The target was a bacterial DUF1667 domain-containing protein.

Target sequence: MPERDIICIGCPMGCSLNVTVENGEVRSVRGNLCNRGVRYAHDEVTAPKRMVTSLIRVGDQGPPLSVRTDKPIDKALIFPCLDAIRQARVNLPVRRGDVVIERVLGTDVNIIATRDLG

Starting nanobody, numbered sequentially along its chain: QVQLQESGGGLVQAGGSLRLSCTTSGFTLDRVVLSWFRQAPGEEREFVGAISVPTDTLYYADSVKGRFTISRDNAKNTFYLQMNSLKTEDTAVYYCAALIISTGREKSKSYWGQGTQVTVSS

Folding the sequences together gives this model.
């Protein structure tokens, strides 16, 4: 039976979970102290999502500007998302929170600037 | 102006193959990420795979890796999803999408097709 060890980040306790997975489904969860651990294991196995932070170039030769997703994006999209950020450019002026890529890869997630520049 | 149109969906038996097409217009295939997504009833839209243009870098979700292949034909403004070894869990509406990446004053933006149904029977 495939087993996975996952650290629950659903609460400050940080439980170490042992999760049994079969055919993409969670069969059991052990090590949780509360129901949040069970829900976290299900979400992590079935639909893992991550915040992405990166750097986008200002113009063709300009300095990098820090950016991030405005909410977690599907883990499967991280690398195509980074590829999109690498190809994109912004032009000054930029303010913190400005959308630099709208609905990246067709999702409801935007890529936003994390600081003002210029 | 920007348009994406899926075709090639239908009913197929498990273990079979199907090829989806996405015909594009209204933009140049330069600095774009072309993607396939799918959505089963009652579920969130799921990433299937993508091709980054012009590098032709390919990305696939783990659930389809080794079974599905993305390719494109610039002369026909079309990109494809070849689906082999189909399973009943592949049943979904399949959408193509394009993220058009801007280097000018316009923001990079995504556009969607209307979807095509794929049904895999046991």
């Amino acid at each position: 039976m495939p087993e996975r060890d996952i650290i629950c980040i659903g609460c400050p306790m940080g439980c170490s979970l042992n999760v049994t997975v079969e055919n993409g489904e969670v069969r059991s969860v052990r090590g949780n102290l509360c129901n949040r651990g069970v829900r976290y294991a299900h979400d992590e196995v079935t639909a893992p999502k991550r915040m992405v932070t990166s750097l986008i170039r200002v113009g063709d030769q300009g300095p990098p500007l820090s950016v991030r997703t405005d909410k977690p994006i599907d883990k499967a999209l991280i690398f195509p998302c980074l590829d999109a950020i690498r190809q994109a450019r912004v032009n000054l002026p930029v303010r913190r929170g400005d959308v630099v890529i709208e609905r990246v890869l067709g999702t409801d997630v935007n890529i936003i600037a994390t600081r003002d520049l210029g | 102006q920007v348009q994406l149109q899926e075709s090639g969906g239908g009913l197929v038996q498990a273990g079979g193959s199907l090829r989806l097409s996405c015909t594009t217009s209204g933009f140049t295939l330069d600095r774009v990420v072309l993607s396939w997504f799918r959505q089963a009833p009652g579920e969130e839209r799921e990433f299937v795979g993508a091709i980054s243009v012009p590098t032709d870098t390919l990305y696939y979700a783990d659930s389809v890796k080794g079974r599905f292949t993305i390719s494109r034909d610039n002369a026909k403004n079309t990109f494809y999803l070849q689906m082999n070894s189909l399973k009943t869990e592949d049943t979904a509406v399949y959408y193509c999408a394009a993220l058009i990446i801007s280097t000018g004053r316009e923001k990079s933006k995504s556009y969607w097709g209307q979807g095509t149904q794929v049904t895999v029977s046991s």

Every outcome here came from scoring the interface of a predicted structure, so neither structures nor outcomes were measured.

## Candidate 1: Y59R and L99I

Swapping Y59R in CDR2 and L99I in CDR3 was computed to be unfavorable against the starting sequence. Binder Y59 had rested against target F79, P80 and D83 and hydrogen-bonded to D83, while binder L99 had touched target I101 and L105. The candidate could not be placed reliably, so its contacts were unknown. Losing the aromatic ring or reshaping the leucine may have hurt, and neither swap was kept.

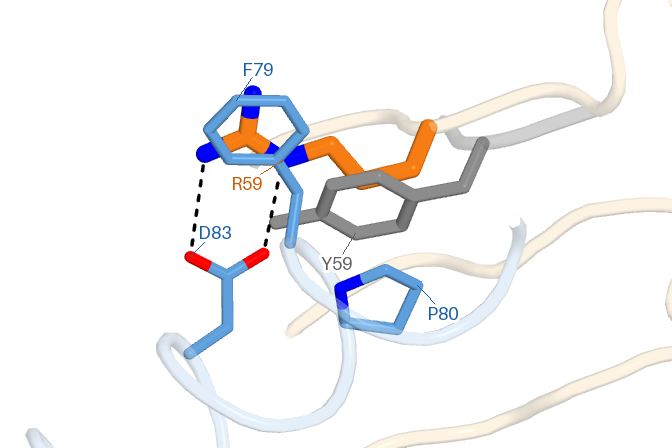
Y59R is shown with the old side chain in gray, the new one in orange and target F79, P80 and D83 in blue. Only one of the repeated predictions is pictured each time, with dashes for its possible hydrogen bonds; only those that persist from model to model count as bonds in the text.

## Candidate 2: I101F and S108T

With I101F and S108T, both in CDR3, the candidate scored above the parent sequence. Binder F101 lay against target A84, Q87 and A88, as isoleucine had, perhaps covering the small alanines more fully. Binder T108 retained serine's contact with target I101 and its backbone hydrogen bond to target E102. Elsewhere, binder T55 gained a hydrogen bond to target D83, and binder R31 no longer sat near the like charge of target R89. Both swaps were carried forward, though this comparison could not divide the credit.

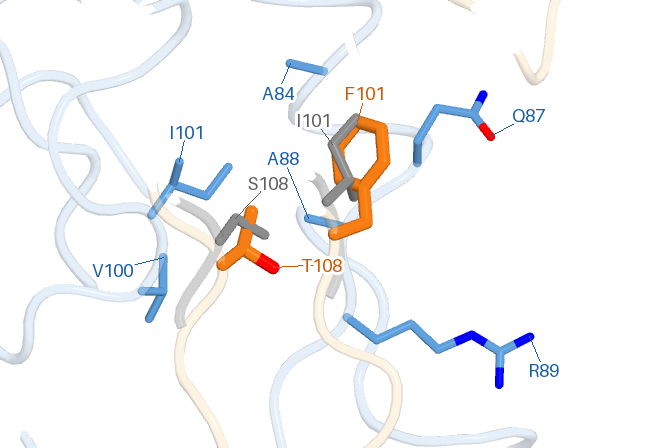
I101F and S108T are shown with target A84, Q87, A88, R89, V100 and I101.

## Candidate 3: L99F

The CDR3 swap L99F scored below the new parent sequence. Leucine had nestled against target I101, V104 and L105, and phenylalanine kept these contacts while also reaching target A84. However, binder F37 lost touch with target L105 and T107, and binder T55 lost its bond to target D83. The ring suited this hydrophobic patch chemically, but its bulk probably disturbed the surrounding fit.

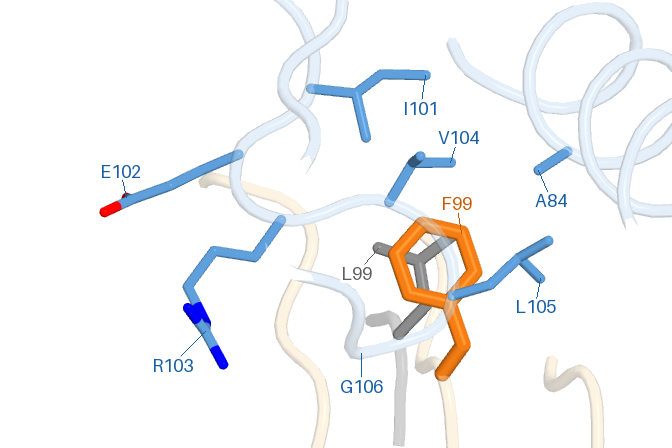
L99F is shown beside target A84 and the stretch from I101 to G106.

## Candidate 4: T55S and T108S

Pairing T55S in CDR2 with the reversion T108S was computed to be unfavorable. Binder S55 made no lasting contact, whereas threonine had hydrogen-bonded to target D83. Binder S108 still met target I101 and the E102 backbone, but binder R31 again approached the positive charge of target R89. Each swap removed a methyl group that may have steadied its loop, and either could have been responsible.

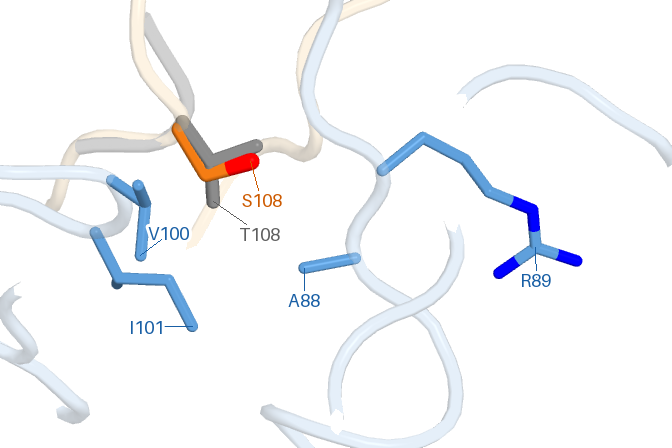
T108S is shown near target A88, R89, V100 and I101.

## Candidate 5: L99F and E106Y

A candidate carrying L99F and E106Y in CDR3 scored below the parent sequence. The binder shifted on the target, and its F99 kept target L105 but lost I101 and V104. Binder Y106 only grazed target V99 through E102, where glutamate had made no stable contact. The salt bridge from binder E44 to target K49 also disappeared. The glancing tyrosine contacts apparently did not make up for these losses.

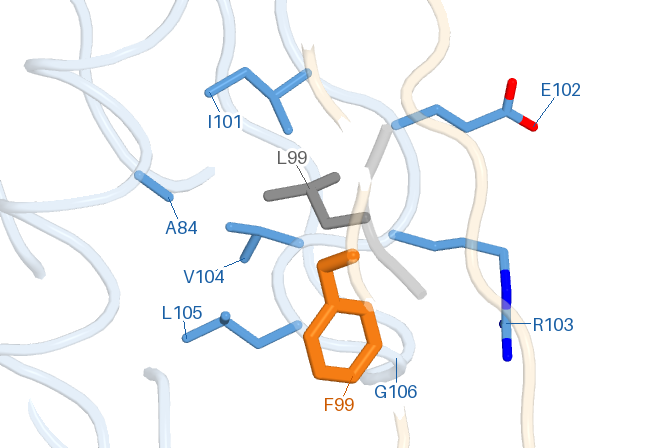
L99F is shown with target residues including A84, I101, V104 and L105.

## Candidate 6: L99I

On its own, L99I was computed to be strongly unfavorable. Isoleucine still touched target L105 but no longer reached I101 or V104, and binder P54 and T55 lost their respective contacts with target Q87 and D83. Isoleucine matches leucine in size but branches closer to the backbone. Taken with L99F, this suggested that the site needed leucine's shape as well as its hydrophobicity.

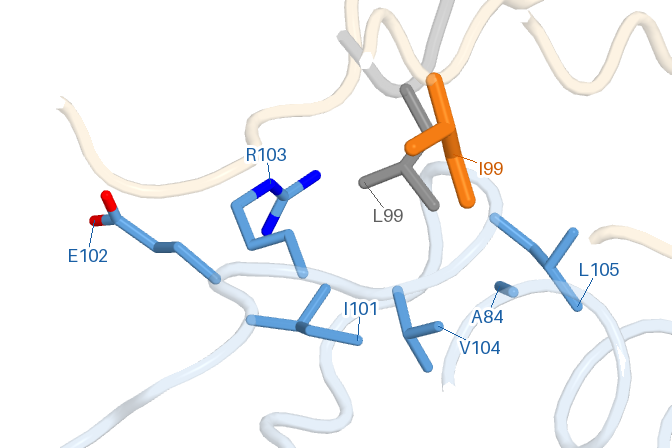
L99I is shown alongside target A84 and I101 through L105.

## Candidate 7: S52N

S52N, in CDR2, was computed to be favorable. Serine had hydrogen-bonded to target D83, and asparagine preserved that bond while also leaning against the aspartate. Binder S35 gained a hydrogen bond to the backbone of target L105. The longer polar side chain may have filled the space beside the helix more snugly. S52N joined I101F and S108T in the parent sequence.

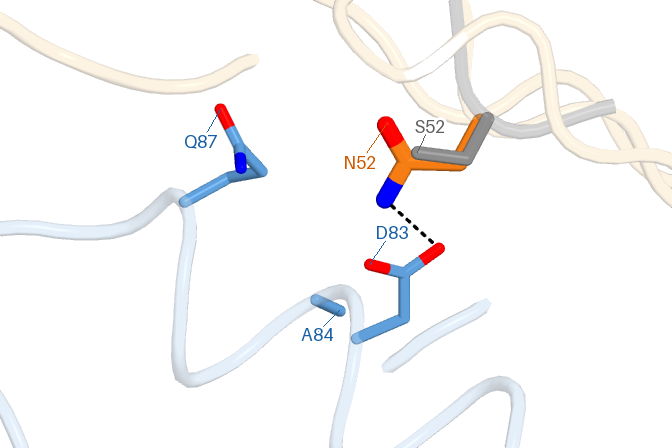
S52N is shown next to target D83, A84 and Q87.

## Candidate 8: P54N and S110W

Together, P54N in CDR2 and S110W in CDR3 scored far below the parent sequence. Binder P54 had touched target Q87, and binder S110 had hydrogen-bonded to the target backbone at E102, R103 and G106. No dependable arrangement emerged for the new complex. Tryptophan plausibly crowded the serine's site, although removing proline could also have loosened CDR2.

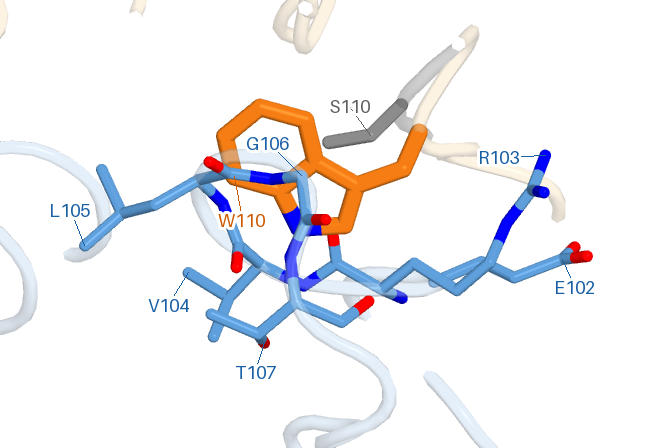
S110W, with the variant overlaid on the earlier design's pose, is shown beside target E102 through T107.

## Candidate 9: L99F with N52 present

Repeated on the parent sequence that now contained N52, L99F was computed to be strongly unfavorable. Leucine had contacted target I101 and V104, whereas the ring lay against target L105 and G106. Binder F37 lost those same residues, and binder S35 lost its bond to the target L105 backbone. Phenylalanine seemed to compete with its neighbors for surface, and a new backbone bond from binder G104 to target R89 did not compensate.

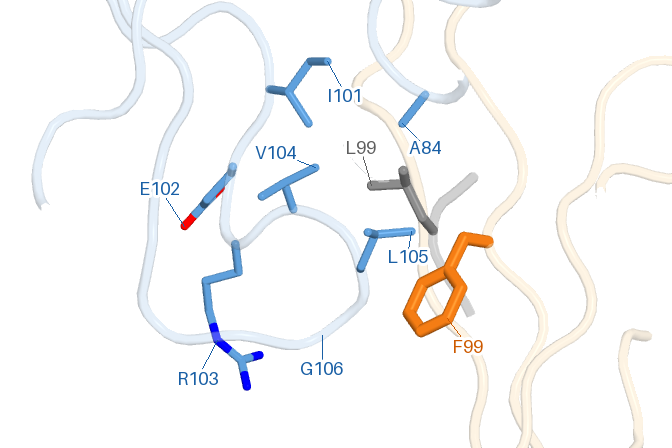
L99F is shown among target A84, I101, V104, L105 and G106.

## Candidate 10: T55R and L99F

The combination of T55R and L99F scored far below the parent sequence. In place of threonine's hydrogen bond, binder R55 formed a salt bridge with target D83, but it also approached the positively charged target R86. Binder F99 added contacts with target A84 and L105, while binder S35 and F37 both lost target L105. Since L99F alone had already carried a large penalty, the arginine's own effect remained unclear.

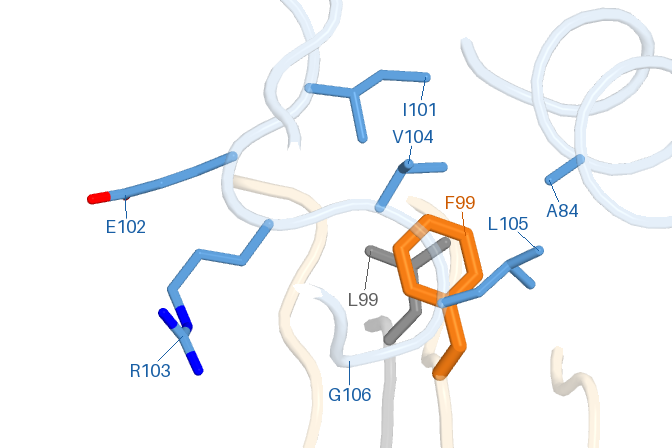
L99F is shown with target A84 and I101 through G106.

## Candidate 11: E106Y

E106Y alone scored about level with the parent sequence and was not kept. Neither glutamate nor tyrosine at this CDR3 position engaged the target consistently, which probably explained why exchanging a charge for an aromatic ring mattered so little.

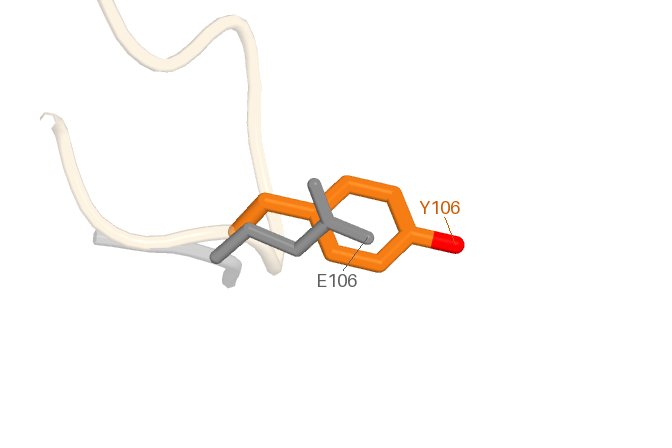
E106Y is shown with no target residue near enough to be drawn.

## Candidate 12: T55L

The swap T55L was computed to be roughly neutral, and the parent sequence retained threonine. Leucine lay against target D83 and Q87 but could not supply threonine's hydrogen bond to D83. Binder N52 also lost its hold on target D83, while binder L99 gained target L105. Added nonpolar contact may have offset the polar losses, suggesting that these bonds to D83 were not indispensable.

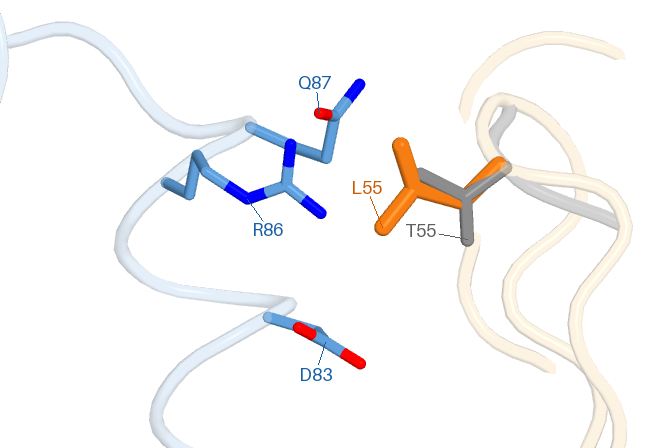
T55L is shown beside target D83, R86 and Q87.

## Candidate 13: S110T

With S110T, the candidate scored far below the parent sequence. Threonine still hydrogen-bonded to the backbone of target R103 and G106, but the bonds from its own backbone to target E102 and R103 were gone. Binder W112 also lost target R103, and binder L99 lost target V104. Even an extra methyl group seemed enough to spoil the close approach of the two backbones.

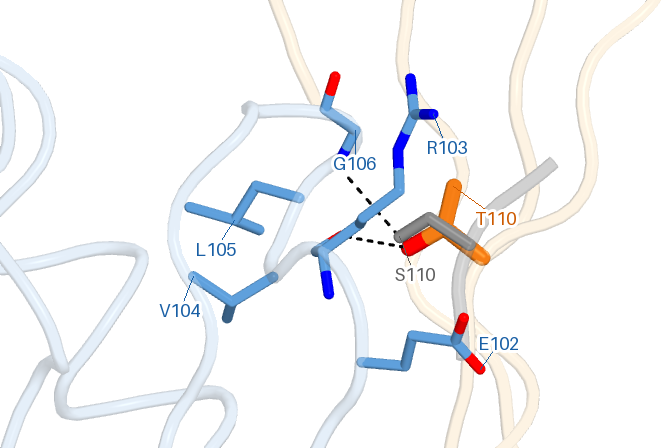
S110T is shown along target E102 through G106.

## Candidate 14: F101I and K109R

The CDR3 swaps F101I and K109R were jointly computed to be strongly unfavorable. Binder I101 kept target Q87 and A88 but fell short of A84, and binder T55 lost target D83 and Q87. Binder R109 added a salt bridge to target E102, which lysine had merely touched. That charge pair did not rescue the candidate, though its separate effect was unresolved.

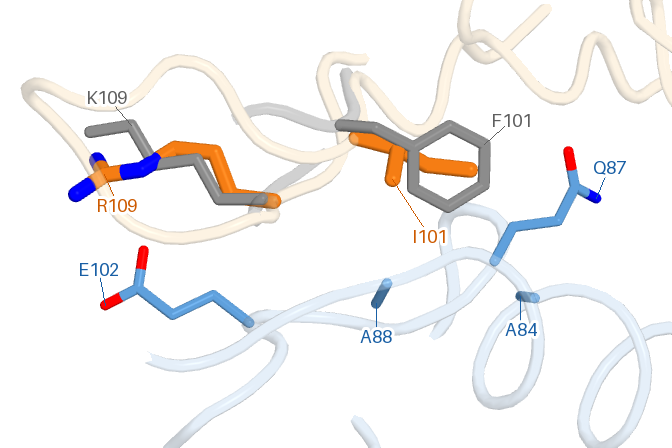
F101I and K109R are shown with target A84, Q87, A88 and E102.

## Candidate 15: T108I

T108I scored below the parent sequence. Isoleucine preserved the contact with target I101 and the backbone bond to target E102, and it also reached target A88. Meanwhile, binder L99 lost target V104 and binder K107 lost target V99. The larger, nonpolar side chain may have nudged neighboring parts of CDR3 out of place.

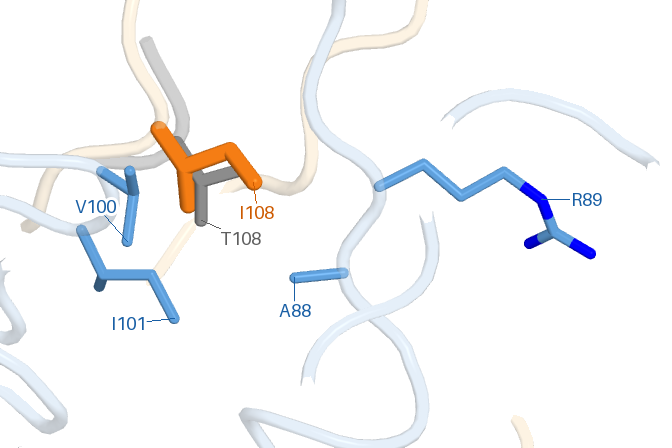
T108I is shown near target A88, R89, V100 and I101.

## Candidate 16: F101I

By itself, the reversion F101I was computed to be strongly unfavorable. Isoleucine again missed target A84, binder T55 lost target D83 and Q87, and binder S35 lost its bond to target L105. This isolated the value of phenylalanine in the parent sequence, where its broad ring probably helped seat the binder against the helix.

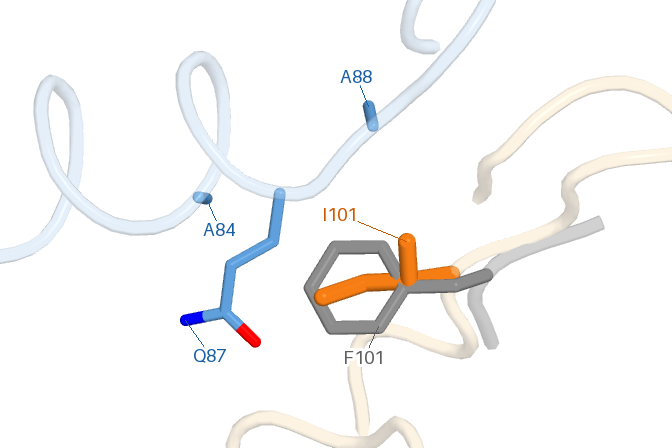
F101I is shown facing target A84, Q87 and A88.

## Candidate 17: K109H

The K109H candidate scored below the parent sequence. Lysine had rested against target E102, and histidine kept that contact while adding hydrogen bonds to target E102 and R103. These contacts did not explain the result, although losing a full positive charge near the glutamate may have contributed.

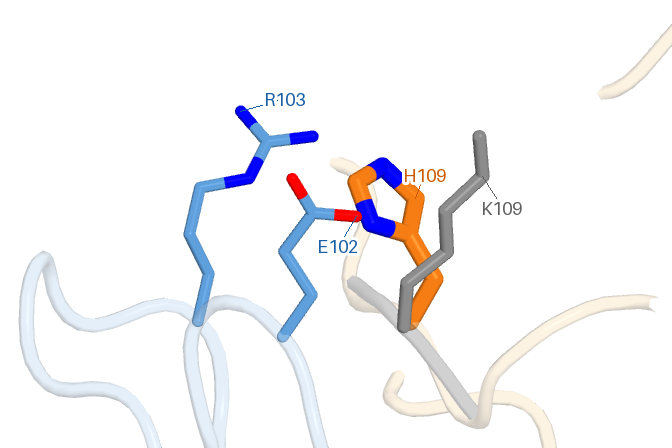
K109H is shown with target E102 and R103.

## The resulting design

Candidate 7 was the best overall, carrying S52N, I101F and S108T. It scored far above the starting nanobody, and its interface was predicted with moderate confidence.

Final sequence: QVQLQESGGGLVQAGGSLRLSCTTSGFTLDRVVLSWFRQAPGEEREFVGAINVPTDTLYYADSVKGRFTISRDNAKNTFYLQMNSLKTEDTAVYYCAALIFSTGREKTKSYWGQGTQVTVSS

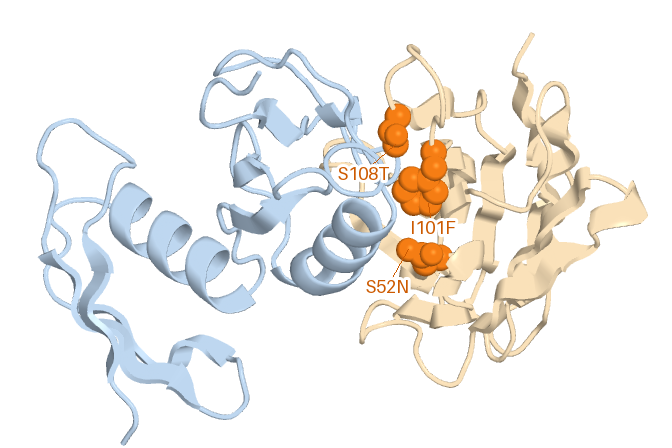
The whole final complex is shown with the target in pale blue, the binder in pale orange and the side chains changed by S52N, I101F and S108T as orange spheres.

## What the predictions favored

Along the target helix, the predictions favored aromatic cover with polar support. Binder F101 spanned target A84, Q87 and A88, and binder Y59 covered target F79, P80 and D83, although Y59 was never swapped alone. Beside target D83, asparagine was preferred to serine at binder position 52, while position 55 accepted threonine or leucine.

Along target I101 through G106, the predictions favored an exact fit: leucine at binder position 99 for the hydrophobic patch, and a small serine at 110 for backbone hydrogen bonding. Threonine at binder 108 did better than isoleucine, but its advantage over serine was never isolated. Lysine did better than histidine at binder 109, and position 106 tolerated tyrosine. The binder's framework residues F37, E44, F47 and W112 also met the target but went untested.

The swaps to avoid, by these predictions, were phenylalanine or isoleucine at binder 99, added bulk at 110 and a return to isoleucine at 101. Extra contacts at a swapped residue were a poor guide to predicted binding when its neighbors lost theirs.